Client: A protein surface mixes oily side chains with polar groups that are already content in water. How does a nanobody offer them something better on this long-chain-fatty-acid--CoA ligase from Strongyloidea?

The target sequence, possibly a single domain: MSYREVEAKVSVVAAGLKDLATGDEPKVVIFAETRAHWLITALACFRANIPIVTVYATLGEDAIAHAIDETGSSILVTSSELLVKVVNLGKRCASLHTLVYFPKVDKAAPEPDLTQFQYVYIT

The starting nanobody: EVQLVESGGGLVQPGGSLRLSCTASGMIFRINAMGWYRQAPGNQRELAATITSGGTITYADSVKGRFTISRDKNTVYLQMNSLKPEDTAVYYCHLESGHLRHGTLDYWGQGTQVTVSS

Here is the predicted structure of the unmutated complex.
Amino acid sequence: MSYREVEAKVSVVAAGLKDLATGDEPKVVIFAETRAHWLITALACFRANIPIVTVYATLGEDAIAHAIDETGSSILVTSSELLVKVVNLGKRCASLHTLVYFPKVDKAAPEPDLTQFQYVYIT
Amino acid sequence: EVQLVESGGGLVQPGGSLRLSCTASGMIFRINAMGWYRQAPGNQRELAATITSGGTITYADSVKGRFTISRDKNTVYLQMNSLKPEDTAVYYCHLESGHLRHGTLDYWGQGTQVTVSS
């Protein structure tokens, strides 16, 4: 991925997150593996002046729910591979309404039903 | 912003086949439907085929049985078989997206030319 491609993606994601991040003190929880889209998301949050809360990708549903509930975050950013771990959080976490996810690196990863969320796919 | 890029158009003889593809890129809000519209010279843009996120497919009567639409997440395909001269048109990819705050958003590709001629 070229430097120009990274800059373009950061700009698109920053604009989209700023549009999604409404209210007085919006926060984004990121639960994803450390790879290019993780970094793009972090840079986008910085550019949009949105606080980021990170959750280590190997942690389970309880840790993610705790992070969301403690911060009151409404936006969770994750990878396609980790969707199965977070799909039920909409019922569990009252503040969580929006799921943003980025493409698989593992084509075999299952794709769960996301209809309970407002979901956004980052390419 | 969302961008739609079509490919697969070209010149083909009557009875031939083409496969169009279109990929949406950017931050893509919930996809409600994707599809293909076409516009022949001097005519209005008309629906050829649509597929909803729930898998409901609609075809124009003029292409039923000859065209097959399918979708894989942010990419939509149109398999066009048994092409006729009257299928000649610019084919436009369409994305209907749902945004919590902005409602229904419609995105269009630049179009790809399909020409069916001897």

Consultant: It has to cover nonpolar surface while replacing the hydrogen bonds of displaced water. All structures and interface outcomes here are computed, not measured. Numbering is sequential along each chain, with no antibody scheme. Substitutions always belong to the binder, and each mutant is built on the incumbent, the best design so far.

Client: What about Ile28 to Leu in the CDR1 loop, with Arg101 to Ile in CDR3?

Consultant: That mutant scores below the start. Neither can be placed reliably on the target, so contacts cannot explain the difference.

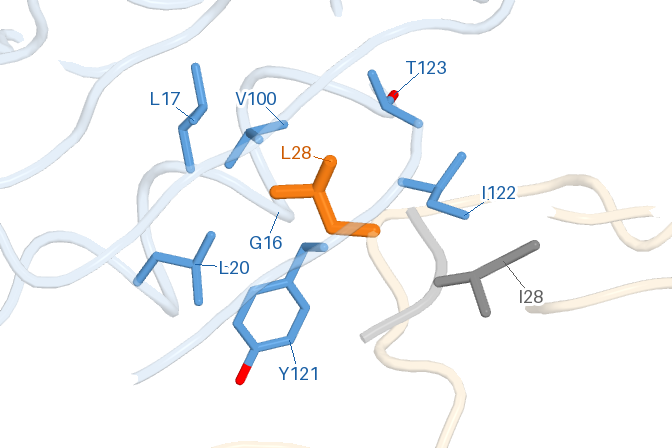
Ile28 to Leu near target Tyr121 and Ile122, with the old side chain gray, the new orange and target residues blue. These views use one predicted model apiece and draw its polar contacts as dashes; the text counts only contacts that most of the models share.

Client: And Leu100 to Gln, in CDR3?

Consultant: The ranking is essentially unchanged, so the start stays. Gln100 rests against target Gln118 and makes a backbone hydrogen bond to it, but this brings no clear advantage.

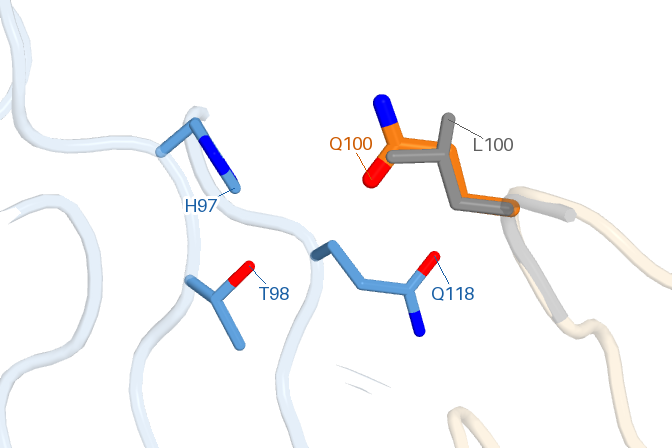
Leu100 to Gln, with target His97, Thr98 and Gln118.

Client: What does Phe29 to Ile do in CDR1?

Consultant: The modelled interface improves, and this becomes the incumbent. Where the start has no dependable placement, Ile29 now sits against target Gln118 and Val120. Its branched hydrocarbon plausibly suits the valine, though why Phe does less well is unclear.

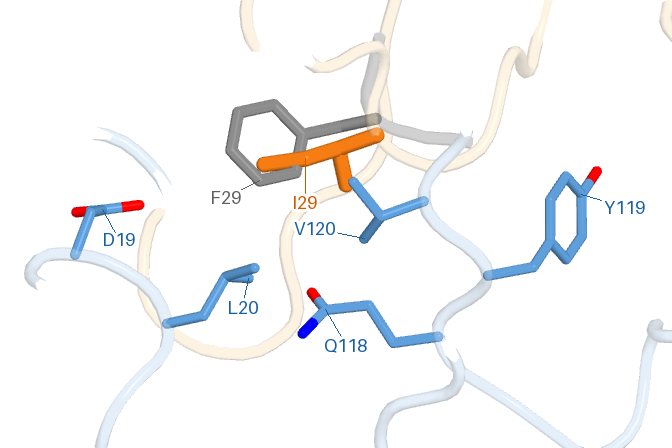
Phe29 to Ile beside target Gln118 and Val120.

Client: How about His99 to Ser with Leu100 to His, both in CDR3?

Consultant: A large predicted loss. In the incumbent, His99 hydrogen-bonds to target Asp19, while Leu100 lies against target His97 and Gln118. The mutant's placement is uncertain. Serine may be too short to reach the aspartate, but either substitution could be responsible.

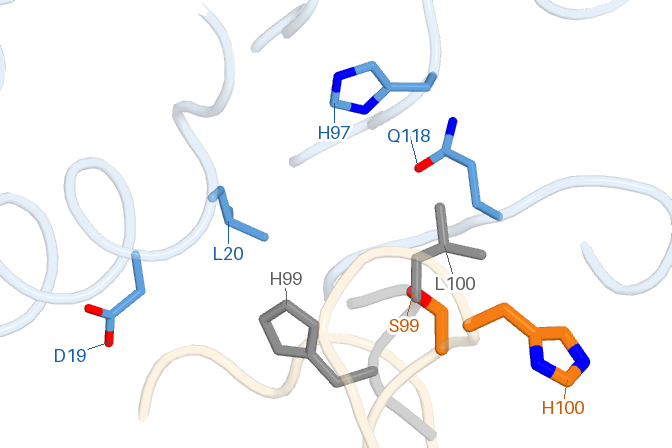
His99 to Ser and Leu100 to His, with target Asp19, His97 and Gln118.

Client: Met27 to Asn in CDR1, with Arg101 to Lys?

Consultant: It ranks far lower, with no reliable docking. Met27 covers a hydrophobic patch of target Val12, Val13, Gly16, Val120 and Ile122, and Arg101 forms a salt bridge with target Asp19. A polar amide probably suits that patch poorly, while lysine keeps the charge but changes the hydrogen-bond geometry.

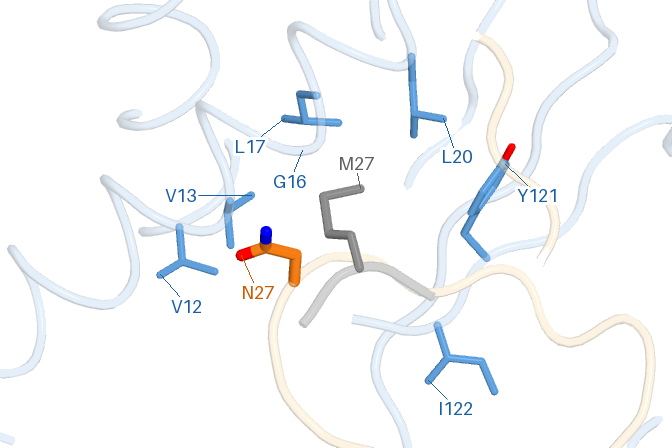
Met27 to Asn among target Val12, Val13, Gly16 and Ile122.

Client: Take Ile28 to Asn and Ile31 to Leu, within CDR1.

Consultant: The pair is predicted to bind worse, and its position is unresolved. Ile28 pairs its backbone with target Tyr121, while Ile31 only grazes target Tyr119. Asparagine may hold an extended strand less readily than isoleucine does.

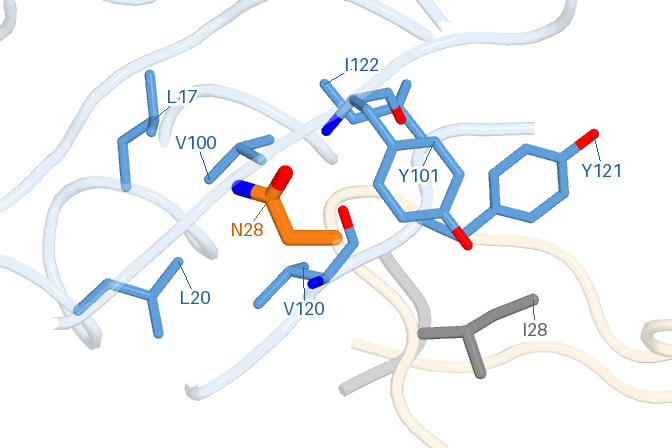
Ile28 to Asn, overlaid on the incumbent's pose, near target Val120 and Tyr121.

Client: What follows from Leu100 to Ala and Arg101 to Ser?

Consultant: The modelled interface deteriorates sharply, leaving no convincing arrangement. Both side chains shrink, presumably giving up leucine's packing on target His97 and Gln118 along with arginine's charge pairing with target Asp19.

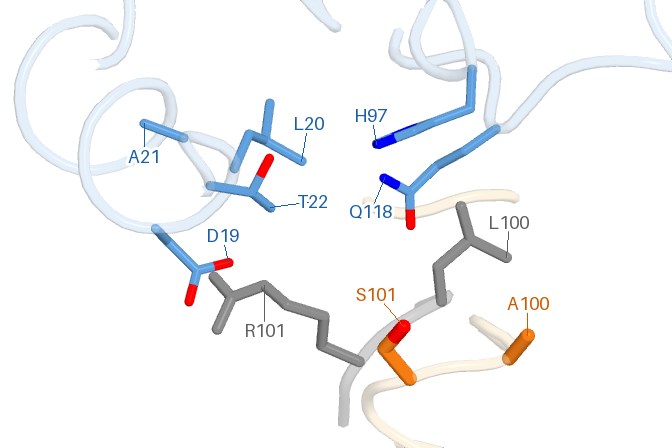
Leu100 to Ala and Arg101 to Ser, overlaid on the incumbent's pose, near target Asp19 and His97.

Client: And Met27 to Ile with Ile31 to Leu?

Consultant: This scores far below the incumbent and cannot be placed with confidence. Both positions stay hydrophobic, so oiliness alone seems insufficient. Branched isoleucine may fit the patch around target Val13 less well than flexible methionine, although Leu31 could also contribute.

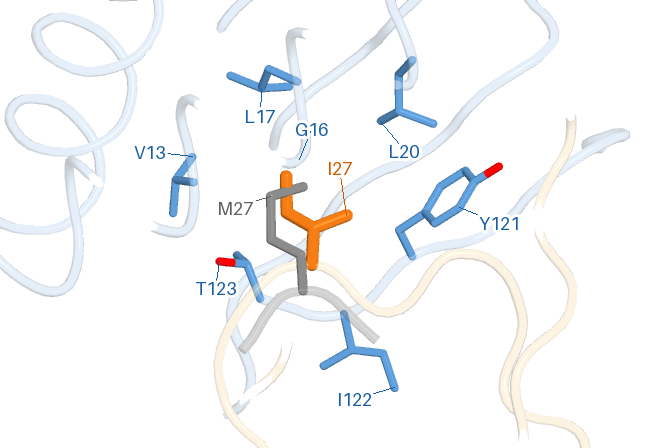
Met27 to Ile, with target Val13, Gly16 and Ile122.

Client: Ile28 to Val, Ile31 to Thr and Leu100 to Phe?

Consultant: Together they bring a large predicted loss and an uncertain orientation. Valine trims a side chain that touches target Thr123, threonine adds polarity near target Tyr119, and phenylalanine adds bulk by target His97. Their effects cannot be separated.

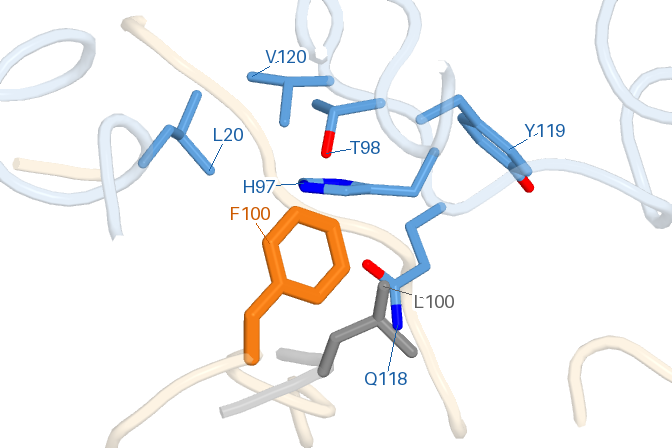
Leu100 to Phe beside target His97 and Gln118.

Client: What about Ile28 to Phe with Arg30 to Ala, also in CDR1?

Consultant: It is predicted to bind far worse, with no trustworthy pose. Arg30 pairs its backbone with target Tyr119, leans on that residue and hydrogen-bonds to the backbone of target Thr115. Alanine offers little packing surface, and a ring at 28 may disturb the neighbouring backbone pairing.

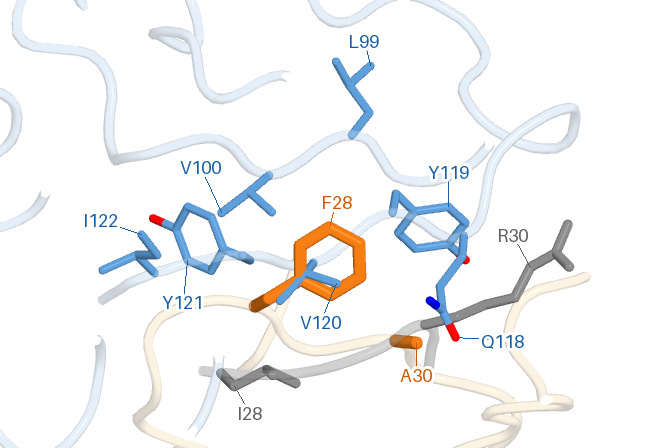
Ile28 to Phe and Arg30 to Ala, overlaid on the incumbent's pose, along target Tyr119 and Tyr121.

Client: Gly26 to Ala in CDR1, with Arg30 to Leu and Leu100 to Ile?

Consultant: That ranks much lower, and its contacts are undefined. Gly26 bonds backbone to backbone with target Thr123, perhaps in a shape alanine resists. Leu30 also lacks arginine's polar tip, and Ile100 alters the shape next to target Gln118.

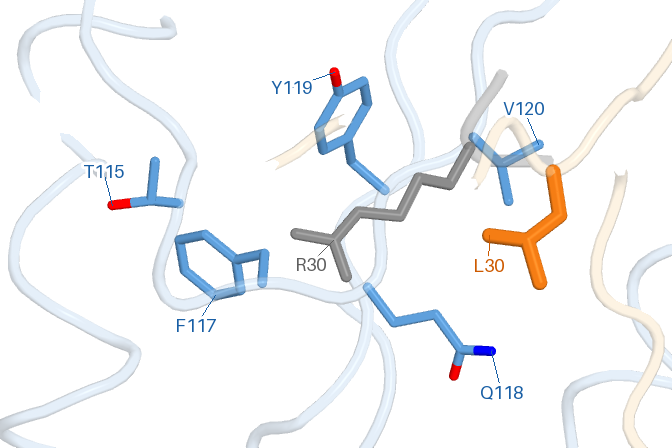
Arg30 to Leu near target Thr115 and Tyr119.

Client: How do Ile29 to Arg and His99 to Arg fare?

Consultant: The modelled interface deteriorates greatly, and no placement is dependable. Arg29 would put a charge where isoleucine meets target Val120, a likely cost. Arg99 could in principle pair with target Asp19, histidine's partner, but the combination shows no benefit.

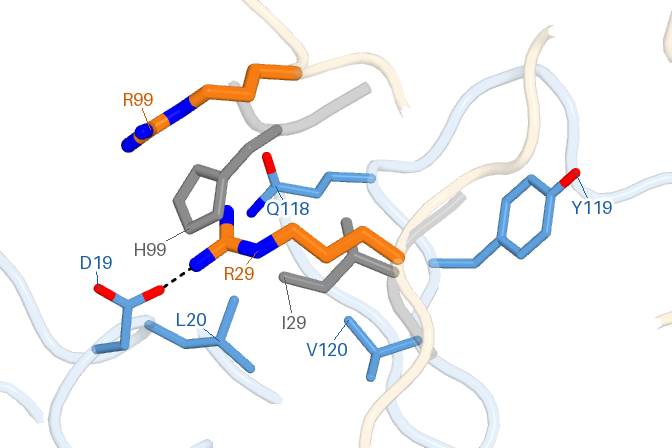
Ile29 to Arg and His99 to Arg, with target Asp19 and Val120.

Client: Consider Met27 to Phe, Ile29 to Tyr and Arg30 to Lys.

Consultant: A predicted gain, and all three carry forward. Phe27 keeps most of methionine's patch, trading target Val12 for Leu17 and Leu20. Tyr29 touches target Leu20 and Val120 and hydrogen-bonds to target Asp19. Lys30 retains target Tyr119 but loses Thr115. Fuller coverage of the target helix may explain the gain, though no substitution is isolated.

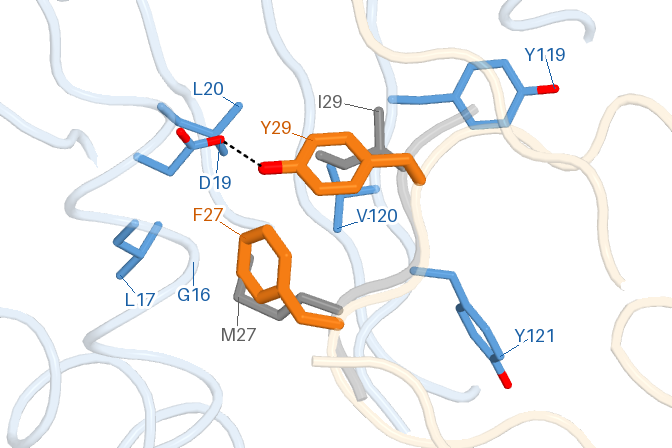
Met27 to Phe and Ile29 to Tyr, with target Leu17, Asp19, Leu20 and Val120.

Client: And Thr58 to Asn in CDR2, with Leu100 to Asp?

Consultant: This scores above the incumbent and replaces it. Asp100 keeps leucine's contacts with target Gln118 and adds a hydrogen bond to target His97, a natural partner for a carboxylate. Position 58 has no consistent contact before or after, so Asp100 is the likelier, though unproven, cause.

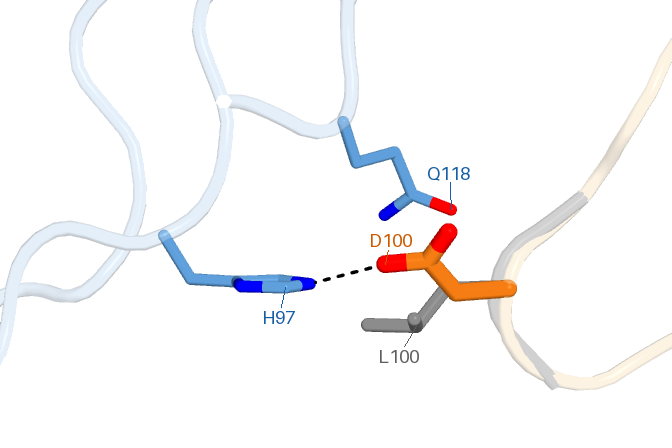
Leu100 to Asp beside target His97 and Gln118.

Client: Gly26 to Ala, Ile28 to Leu and Tyr29 to Asp?

Consultant: The mutant ranks far lower and has no settled pose. Gly26 and Ile28 pair with the backbone of target Thr123 and Tyr121, an alignment these changes may strain. Asp29 removes the ring from target Leu20 and Val120 and could repel target Asp19.

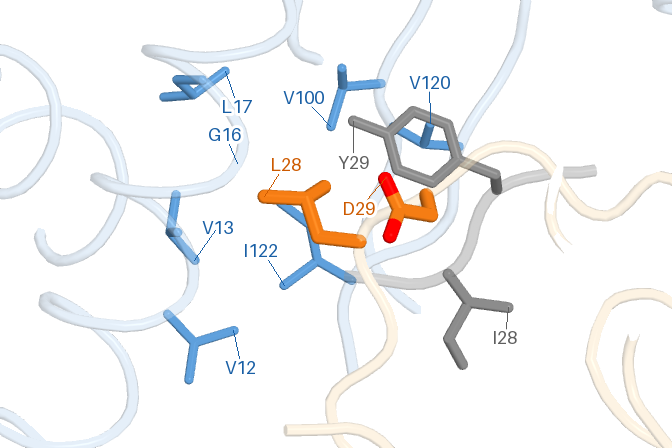
Ile28 to Leu and Tyr29 to Asp, with target Gly16, Val120 and Ile122.

Client: What about Lys30 to Asn, with His102 to Val in CDR3?

Consultant: It is predicted to bind better and becomes the incumbent. Asn30 keeps the backbone pairing and adds hydrogen bonds to the backbone of target Phe117 and Tyr119, a job that seems to suit a short amide. Binder Ile31 and His99 gain bonds to target Tyr119 and Thr98, respectively.

There are costs too. Val102 merely brushes target Asp19, to which histidine hydrogen-bonds. Binder Tyr29 also loses its bond there, Phe27 leaves target Leu20, and framework Lys73 loses its bond to target Tyr101. The gain may reflect this wider rearrangement.

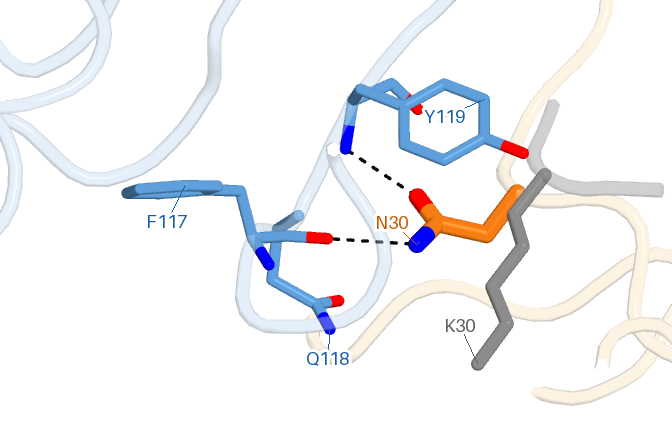
Lys30 to Asn alongside target Phe117, Gln118 and Tyr119.

Client: And Phe27 to Gln, Ile28 to Phe and Arg101 to Tyr?

Consultant: A large predicted loss, with no credible placement. Glutamine brings polarity to the hydrophobic patch, and Phe28 may crowd target Tyr121. Arg101, which now hydrogen-bonds to target Ser74 and the backbone of target Leu20, is probably hard for tyrosine to imitate.

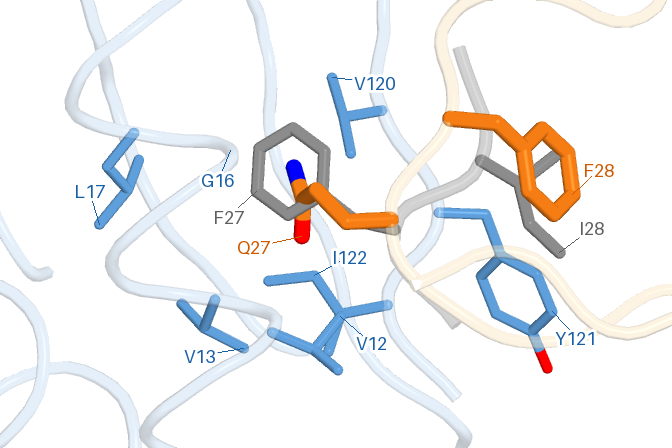
Phe27 to Gln and Ile28 to Phe, overlaid on the incumbent's pose, near target Val13 and Tyr121.

Client: Which design comes out on top?

Consultant: The one carrying Phe27, Tyr29, Asn30, Asn58, Asp100 and Val102. It ranks far higher than the start, with a confidently predicted interface.

Its sequence: EVQLVESGGGLVQPGGSLRLSCTASGFIYNINAMGWYRQAPGNQRELAATITSGGTINYADSVKGRFTISRDKNTVYLQMNSLKPEDTAVYYCHLESGHDRVGTLDYWGQGTQVTVSS

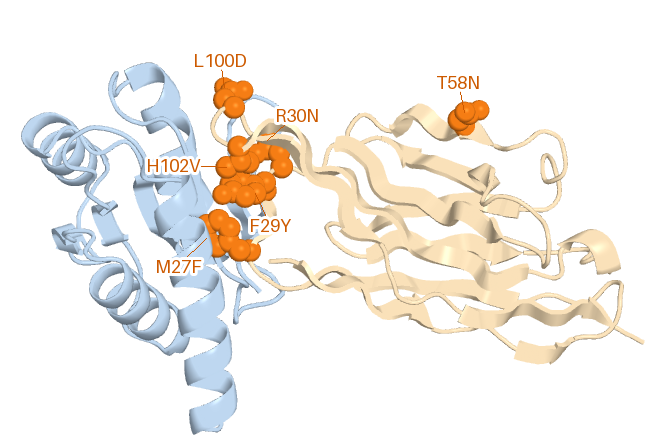
The final complex, with the target pale blue, the binder pale orange and side chains that differ from the start as orange spheres.

Client: So what does this target want from a binder?

Consultant: The predictions favor a CDR1 that runs alongside the target's terminal strand, with Gly26, Ile28 and Asn30 pairing their backbones with target Thr123, Tyr121 and Tyr119. They favor a large hydrophobic side chain at 27, between the target's helix and strand, an uncharged packing residue at 29 over target Val120, and a short amide at 30.

The favored CDR3 is polar: His99 bonds to target Thr98, Asp100 to target His97, and Arg101 to target Ser74 and Leu20. Framework Lys73 adds a salt bridge with target Glu111.

The predictions disfavor polar residues or isoleucine at 27, charge at 29, and replacing Gly26, Ile28, Ile31, His99 or Arg101. Those cautions come from combined substitutions, so each remains tentative on its own.